Student: The target is DNA-directed RNA polymerase subunit alpha from Pirellulales, possibly a single domain of it: MSRIPLNQVELANQGMKDRLEMSTAEIGLAVRTTNCLEERGIFTVNDLLHCTREDLLSISNFGEKTLEEVYKSLEKIGFCRPVRPGRPR

The starting nanobody, numbered sequentially, is: EVQLVESGGGLVQAGGSLRLSCAASGSTSGLVRMGWYRQAPGKQRVVVASISSEDFIYYSNSVKGRFTISRDNAKNTVYLQMNSLKPEDTAVYYCWLRLRGLLLYWGQGTQVTVSS

The two are predicted to dock like this:
Amino acid sequence: MSRIPLNQVELANQGMKDRLEMSTAEIGLAVRTTNCLEERGIFTVNDLLHCTREDLLSISNFGEKTLEEVYKSLEKIGFCRPVRPGRPR
Amino acid sequence: EVQLVESGGGLVQAGGSLRLSCAASGSTSGLVRMGWYRQAPGKQRVVVASISSEDFIYYSNSVKGRFTISRDNAKNTVYLQMNSLKPEDTAVYYCWLRLRGLLLYWGQGTQVTVSS
Repeated sequence: MSRIPLNQVELANQGMKDRLEMSTAEIGLAVRTTNCLEERGIFTVNDLLHCTREDLLSISNFGEKTLEEVYKSLEKIGFCRPVRPGRPR
Repeated sequence: EVQLVESGGGLVQAGGSLRLSCAASGSTSGLVRMGWYRQAPGKQRVVVASISSEDFIYYSNSVKGRFTISRDNAKNTVYLQMNSLKPEDTAVYYCWLRLRGLLLYWGQGTQVTVSS
């Protein structure tokens, strides 16, 4: 039988919850970036994952360079960024 | 429309404790997070603590271990228990609430003064 035991499923779920609880500072975002996010009530990975690209770009002093920083930091801890139109081959 | 009512501020000696509360009313469908910011005289407003509707909690480093945020989902109320208060904690404390779509609402603020 190749199925993962139930306790391993519970441990995986806890690992996901721990990552979702990480703060924007804990995933390595710059202080400036974290301050921008916190002023809009965005504090954790879970908060970031519930924001659209458009939500984030609407933040003052938060442009494409800052968005790239956020997506790179999320990728380091296992969360994929949205696919952009026109991605090369 | 959302309204926020803060209470619990006041004057306290260093080392003491206060408990702030903030009740939200009105159109709170889509509530994502509630919390507290503070603004000391001559400084910018900064985050203190917040708690999401899924119970994900954030504390600023300056208050970790001393402050505890909690919520009562049935009443749309958030509490901030402030222990081991320092003069540096003196500020106007603002309750805030975020709905989906980055809609933010703020309370009028409650003064907390910590004397030495």

Tutor: Every structure and binding outcome here is computed, not measured.

Student: What does Leu104Gln do in the binder's CDR3?

Tutor: The modelled interface improves greatly, and this variant becomes the template, the design that subsequent replacements build on and are compared with. Both side chains rest against target Arg40, whose charged tip may suit a polar amide better than leucine. Binder Leu102 also gains contact with that arginine, although binder Arg98 loses its salt bridge to target Asp47.

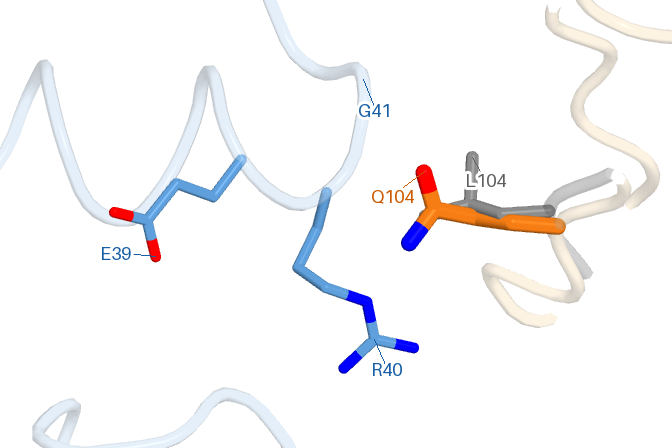
Leu104Gln beside target Glu39, Arg40 and Gly41, with the old side chain gray, the new one orange and target residues blue. The close-ups each come from a single predicted structure, whose polar contacts are dashed; a bond that most other predictions lack is treated as absent in the text.

Student: What about Arg33Lys + Ser50Ile + Phe56Thr, across CDR1 and CDR2?

Tutor: The predicted effect is strongly negative, and the binder cannot be placed reliably. In the template, Arg33 pairs with target Asp47, Ser50 touches target Phe43, and Phe56 covers target Lys17, Leu20, Glu21 and Asn46. Any of the three replacements could be responsible.

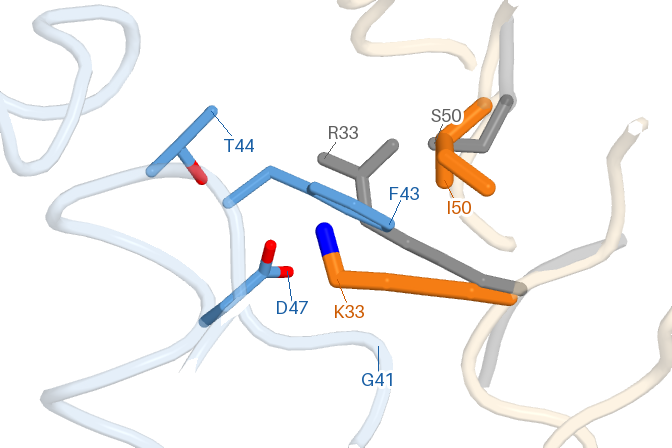
Arg33Lys and Ser50Ile laid onto the template's pose, near target Gly41, Phe43, Thr44 and Asp47.

Student: And Val32Asn + Asp55Gly + Phe56Tyr, in the same loops?

Tutor: This comes out ahead in the prediction and becomes the template. Tyr56 keeps the old ring's contacts, Gly55 grazes target Glu21, and position 32 stays off the target. Binder Leu31 now meets target His50, binder Ile57 forms a backbone hydrogen bond to target Glu21, and Arg98 regains its salt bridge. Removing a negative charge near that glutamate might help, but no replacement is isolated.

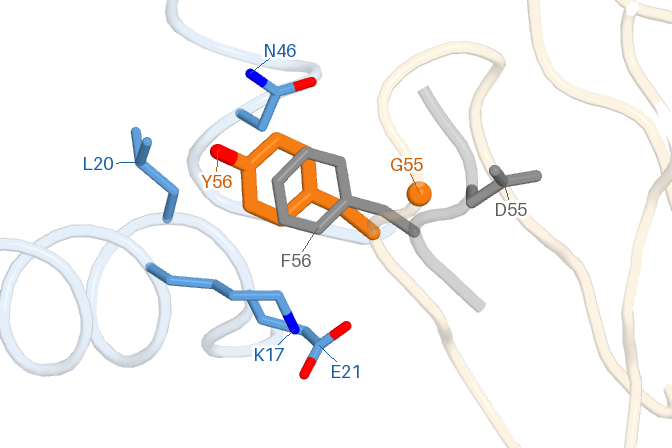
Phe56Tyr and Asp55Gly with target Lys17, Leu20, Glu21 and Asn46.

Student: How does Arg33Lys + Tyr56Leu + Gly101Asp fare?

Tutor: It is far inferior by the score, with no dependable binding arrangement. Lysine keeps the charge but may not reproduce Arg33's bonding to both target Thr44 and Asp47. Leucine lacks Tyr56's flat ring, and Asp101 adds charge in CDR3 where glycine skims target Arg40 and Asp55. These possible causes cannot be separated.

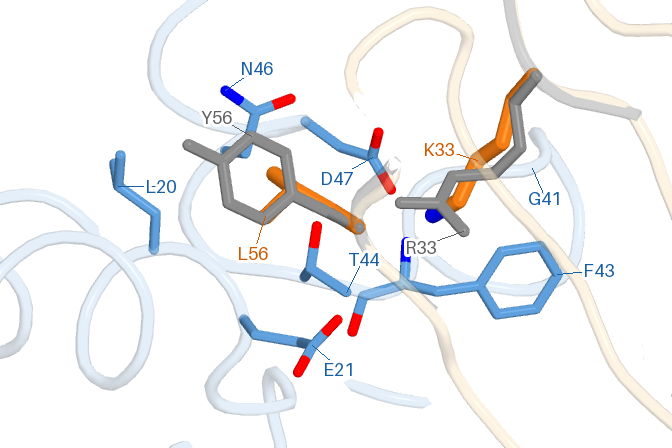
Arg33Lys and Tyr56Leu laid onto the template's pose, with target Leu20, Glu21, Phe43, Thr44, Asn46 and Asp47.

Student: What happens with Thr28Ile + Gly30Ser + Ser52Ala?

Tutor: The combination is expected to enhance affinity, and all three carry forward. CDR1 positions 28 and 30 have no lasting target contact before or after, while CDR2 position 52 only brushes target Asn46 either way. The contacts do not explain the gain.

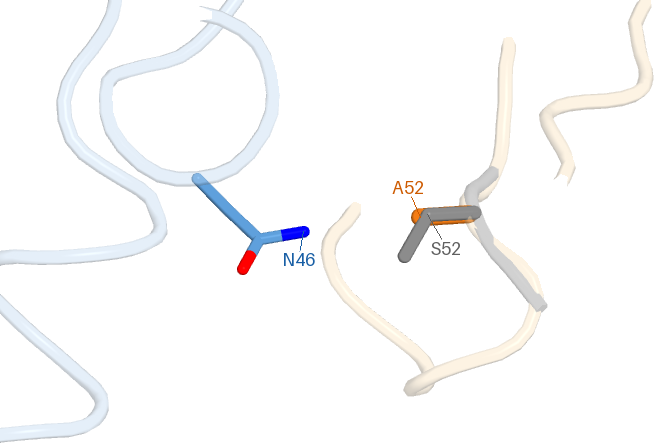
Ser52Ala next to target Asn46.

Student: What does Tyr56Asn do alone?

Tutor: The modelled interface deteriorates sharply. Asparagine makes hydrogen bonds to target Thr44 and the backbone of target Leu20, but gives up the ring's packing against target Lys17, Leu20 and Glu21. Ile57's backbone bond also disappears. I infer that broad coverage of this largely helical patch matters more than added polar bonds.

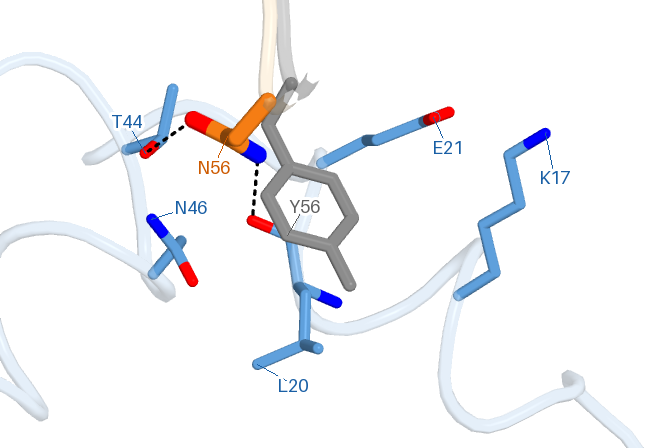
Tyr56Asn among target Lys17, Leu20, Glu21, Thr44 and Asn46.

Student: And Arg33Trp + Tyr56Val + Gly101Gln?

Tutor: That falls far behind in the prediction. Trp33 lies against target Phe43 and Thr44, but loses arginine's hydrogen bond and its salt bridge to target Asp47. Val56 reaches only target Glu21, Gln101 finds no stable partner, and Ile57's bond is lost. Both the missing charge and the smaller side chain at 56 are plausible costs.

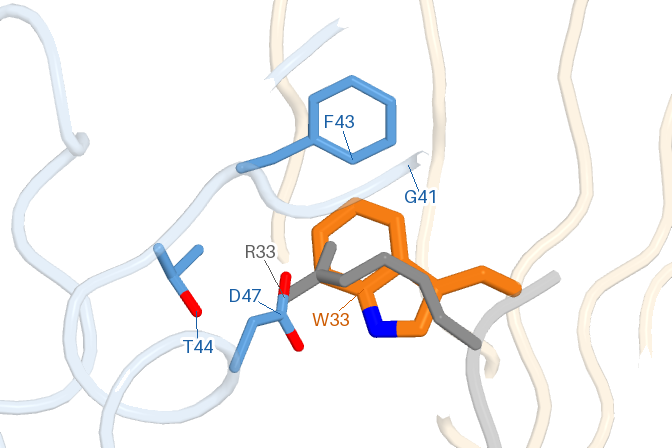
Arg33Trp with target Gly41, Phe43, Thr44 and Asp47.

Student: What about Ser50Met + Glu54His + Tyr58Asn, all in CDR2?

Tutor: A large drop in affinity is predicted, and the binder's position becomes uncertain. Methionine might crowd target Phe43, where serine fits. The variant also replaces Glu54, which bonds to target Asn46 and His50, and Tyr58, which contacts target Ser23, Glu38 and Phe43. The blame cannot be apportioned.

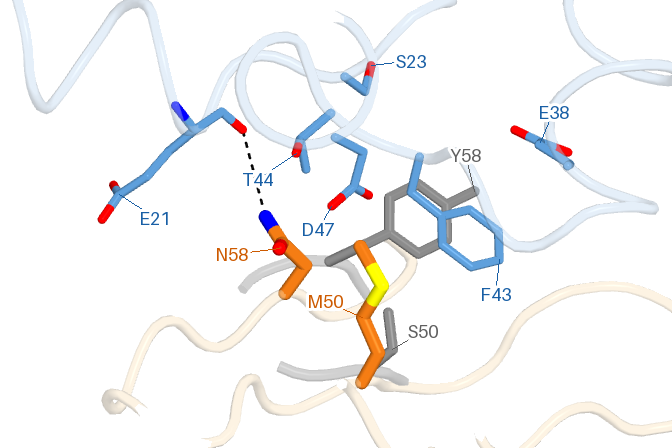
Tyr58Asn and Ser50Met with target Glu21, Ser23, Glu38, Phe43, Thr44 and Asp47.

Student: How does Glu54Ser compare with the template?

Tutor: It is much inferior by the score. Serine keeps the hydrogen bond to target Asn46 but loses the one to target His50, and Ile57's backbone bond goes too. Glutamate's longer reach and branched carboxylate probably let it serve both partners.

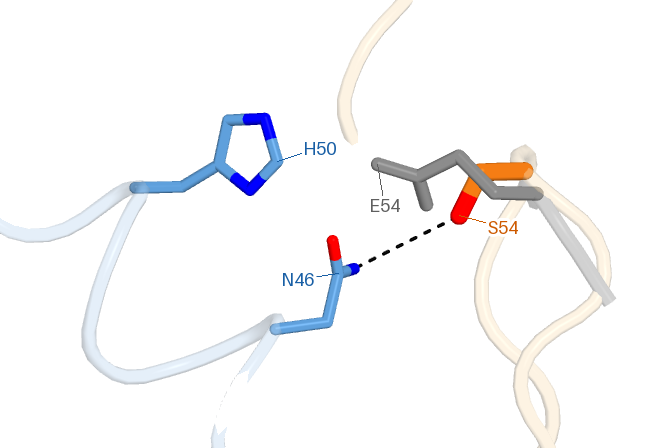
Glu54Ser beside target Asn46 and His50.

Student: What follows from Trp96Gln in CDR3?

Tutor: The predicted effect is heavily negative. Tryptophan sits against target Gly41 and Phe43, whereas glutamine only skims target Arg40 and Gly41. Binder Arg33 loses its hydrogen bond to target Thr44, and Ile57 its bond to target Glu21. The large ring seems to support the wider interface as well as covering this loop.

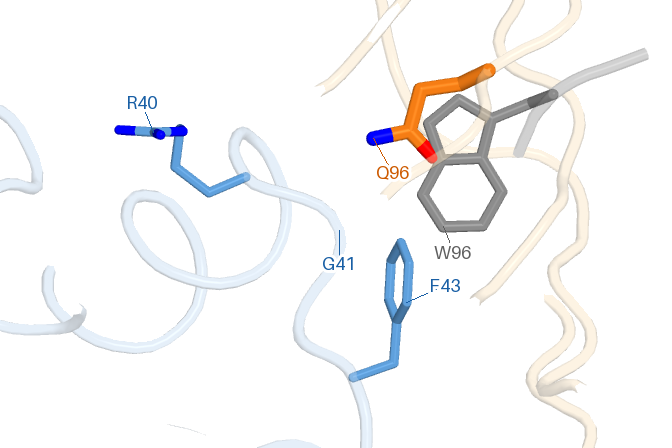
Trp96Gln near target Arg40, Gly41 and Phe43.

Student: And Tyr58Leu?

Tutor: It is expected to reduce affinity substantially. Leucine still touches target Phe43, but loses tyrosine's contact with target Ser23 and its hydrogen bond to target Glu38. Ile57's bond is again absent. Hydrophobicity alone appears insufficient where a hydroxyl-tipped ring can reach polar neighbors.

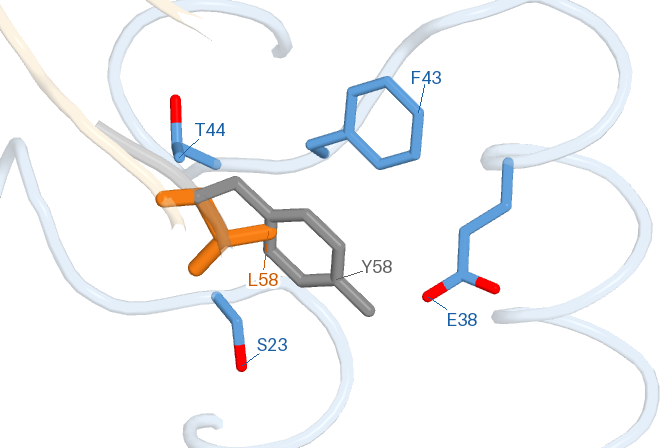
Tyr58Leu with target Ser23, Glu38, Phe43 and Thr44.

Student: What does Leu31Thr + Tyr56Phe + Arg98Ala give?

Tutor: The modelled interface deteriorates severely, leaving no trustworthy placement. The variant shortens Leu31, which leans on target His50, and removes the Arg98 side chain, which bonds to target Asp47 and the backbone of target Gly41. Phenylalanine at 56 fitted earlier templates, so I suspect the other replacements more, without proof.

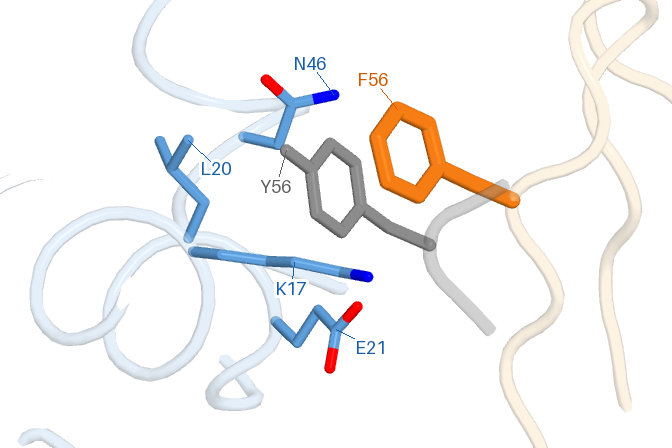
Tyr56Phe with target Lys17, Leu20, Glu21 and Asn46.

Student: How about Asn32Leu + Tyr56Phe + Leu99Gly?

Tutor: It comes out well behind in the prediction, for reasons the contacts do not reveal. Phe56 keeps tyrosine's partners, and positions 32 and 99 remain away from the target. Glycine might loosen CDR3, or the missing hydroxyl might matter, but both are conjecture.

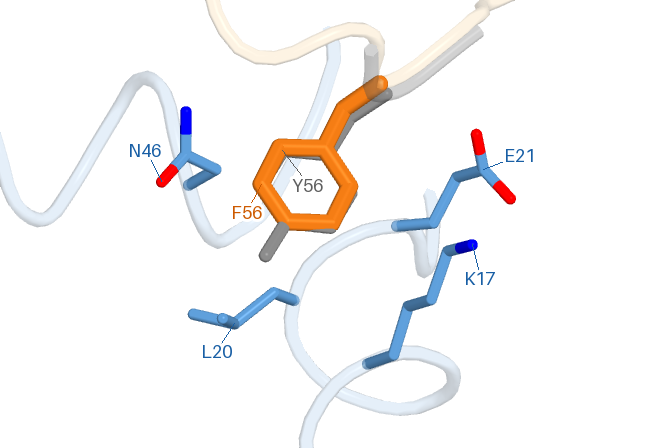
Tyr56Phe against target Lys17, Leu20, Glu21 and Asn46.

Student: What happens with Leu99Asp + Leu103Arg in CDR3?

Tutor: This pair is superior by the score and enters the template. Neither position holds a target contact before or after, while binder Leu102 loses touch with target Ile59 and binder Gln104 with target Arg40. Charged residues may suit these loop positions better than leucines, but the contacts leave the gain unexplained.

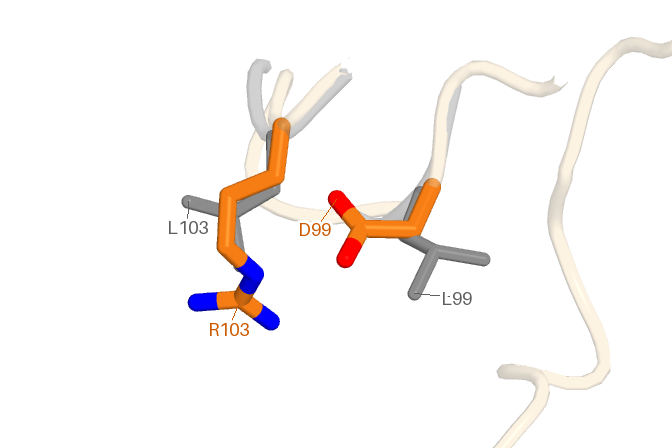
Leu99Asp and Leu103Arg, with no target residue close enough to be drawn.

Student: And Ile57Tyr + Arg98Tyr?

Tutor: The predicted effect is markedly negative, and the binder docks differently. Tyr98 abandons arginine's target partners, Gly41 and Asp47, for Lys17, Leu20, Glu21 and Asn46. Position 57 trades its backbone bond to target Glu21 for one to target Cys80. These contacts belong to a different arrangement, so they say little about local fit at the original site.

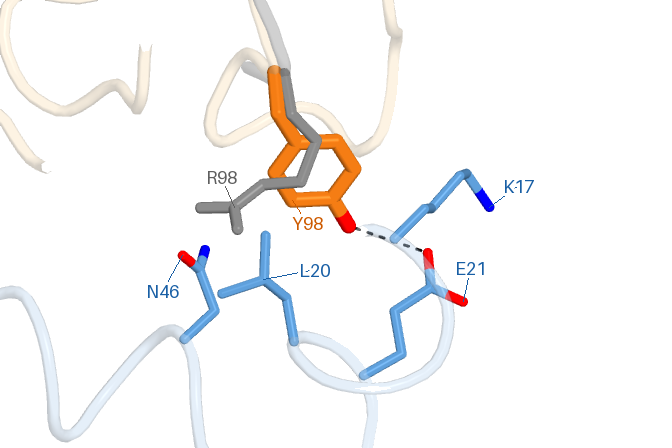
Arg98Tyr near target Lys17, Leu20, Glu21 and Asn46, with the old binder laid onto the new pose.

Student: What about Ala52Ser + Tyr56Phe + Arg98Ala?

Tutor: Affinity is expected to fall considerably. Ser52 brushes target Asn46 as alanine does, and Phe56 retains the ring contacts. Ala98, however, loses all of arginine's interactions with target Gly41 and Asp47. That is the clearest structural loss, though its effect is not isolated.

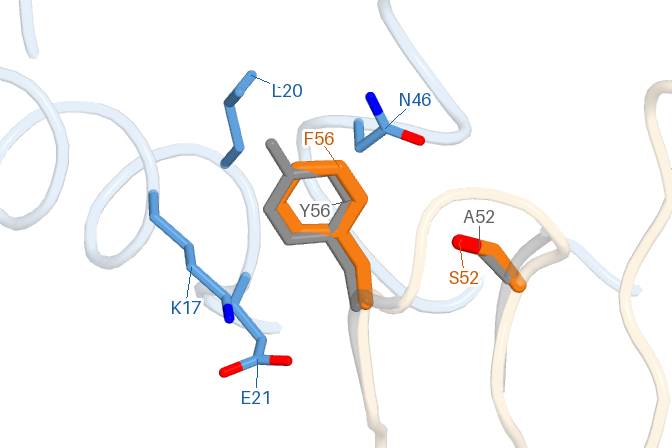
Tyr56Phe and Ala52Ser with target Lys17, Leu20, Glu21 and Asn46.

Student: How does Ser50Asp + Leu102Ala fare?

Tutor: It lands far behind in the prediction, with no reliable docking. Aspartate puts a charge where serine touches the nonpolar ring of target Phe43. Alanine shortens Leu102, which nestles against target Arg40, Ile42 and Asp55. Either could disrupt the fit.

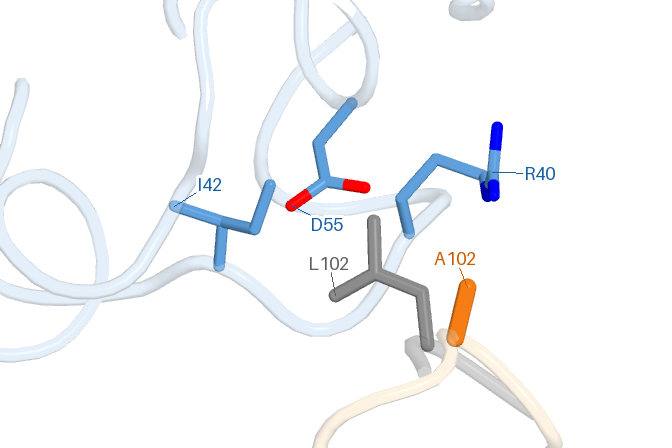
Leu102Ala laid onto the template's pose, beside target Arg40, Ile42 and Asp55.

Student: Which design is best overall?

Tutor: The template from the Leu99Asp + Leu103Arg round is far superior to the start by the score, with a confidently predicted interface. It carries Thr28Ile + Gly30Ser + Val32Asn + Ser52Ala + Asp55Gly + Phe56Tyr + Leu99Asp + Leu103Arg + Leu104Gln.

Its sequence is: EVQLVESGGGLVQAGGSLRLSCAASGSISSLNRMGWYRQAPGKQRVVVASIASEGYIYYSNSVKGRFTISRDNAKNTVYLQMNSLKPEDTAVYYCWLRDRGLRQYWGQGTQVTVSS

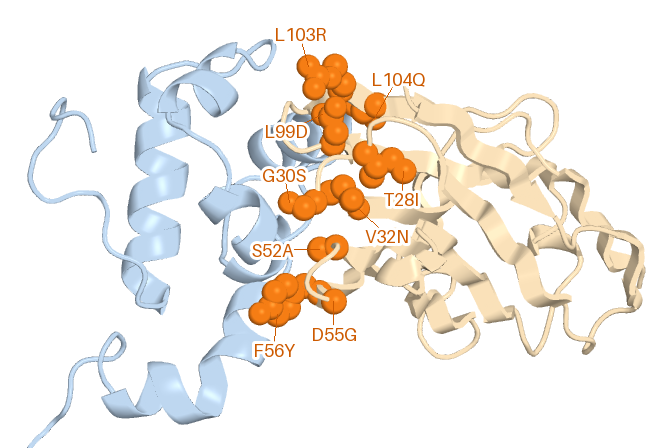
The final complex, with the target pale blue, the binder pale orange and side chains differing from the start as orange spheres.

Student: What does this target want from a binder?

Tutor: The predictions favor surrounding target Phe43 with binder Trp96, Tyr58, Arg33, Ser50 and framework Val47. They favor an aromatic ring at binder 56 over target Lys17, Leu20, Glu21 and Asn46, and a long acidic side chain at 54 bridging target Asn46 and His50. Binder Ile57's backbone bond to target Glu21 accompanies this arrangement.

With less direct evidence, they favor arginines at binder 33 and 98 facing target Asp47, a small neutral residue at 50, and leucines at 31 and 102 against target His50 and Ile42, respectively. At 104 they prefer glutamine, which in the final model bonds to the backbone of target Glu39.

The clearest things to avoid are trading the rings at binder 56, 58 or 96 for smaller side chains and shortening Glu54. Every variant that replaces Arg33 or Arg98 also does much worse in the predictions, though always alongside other replacements.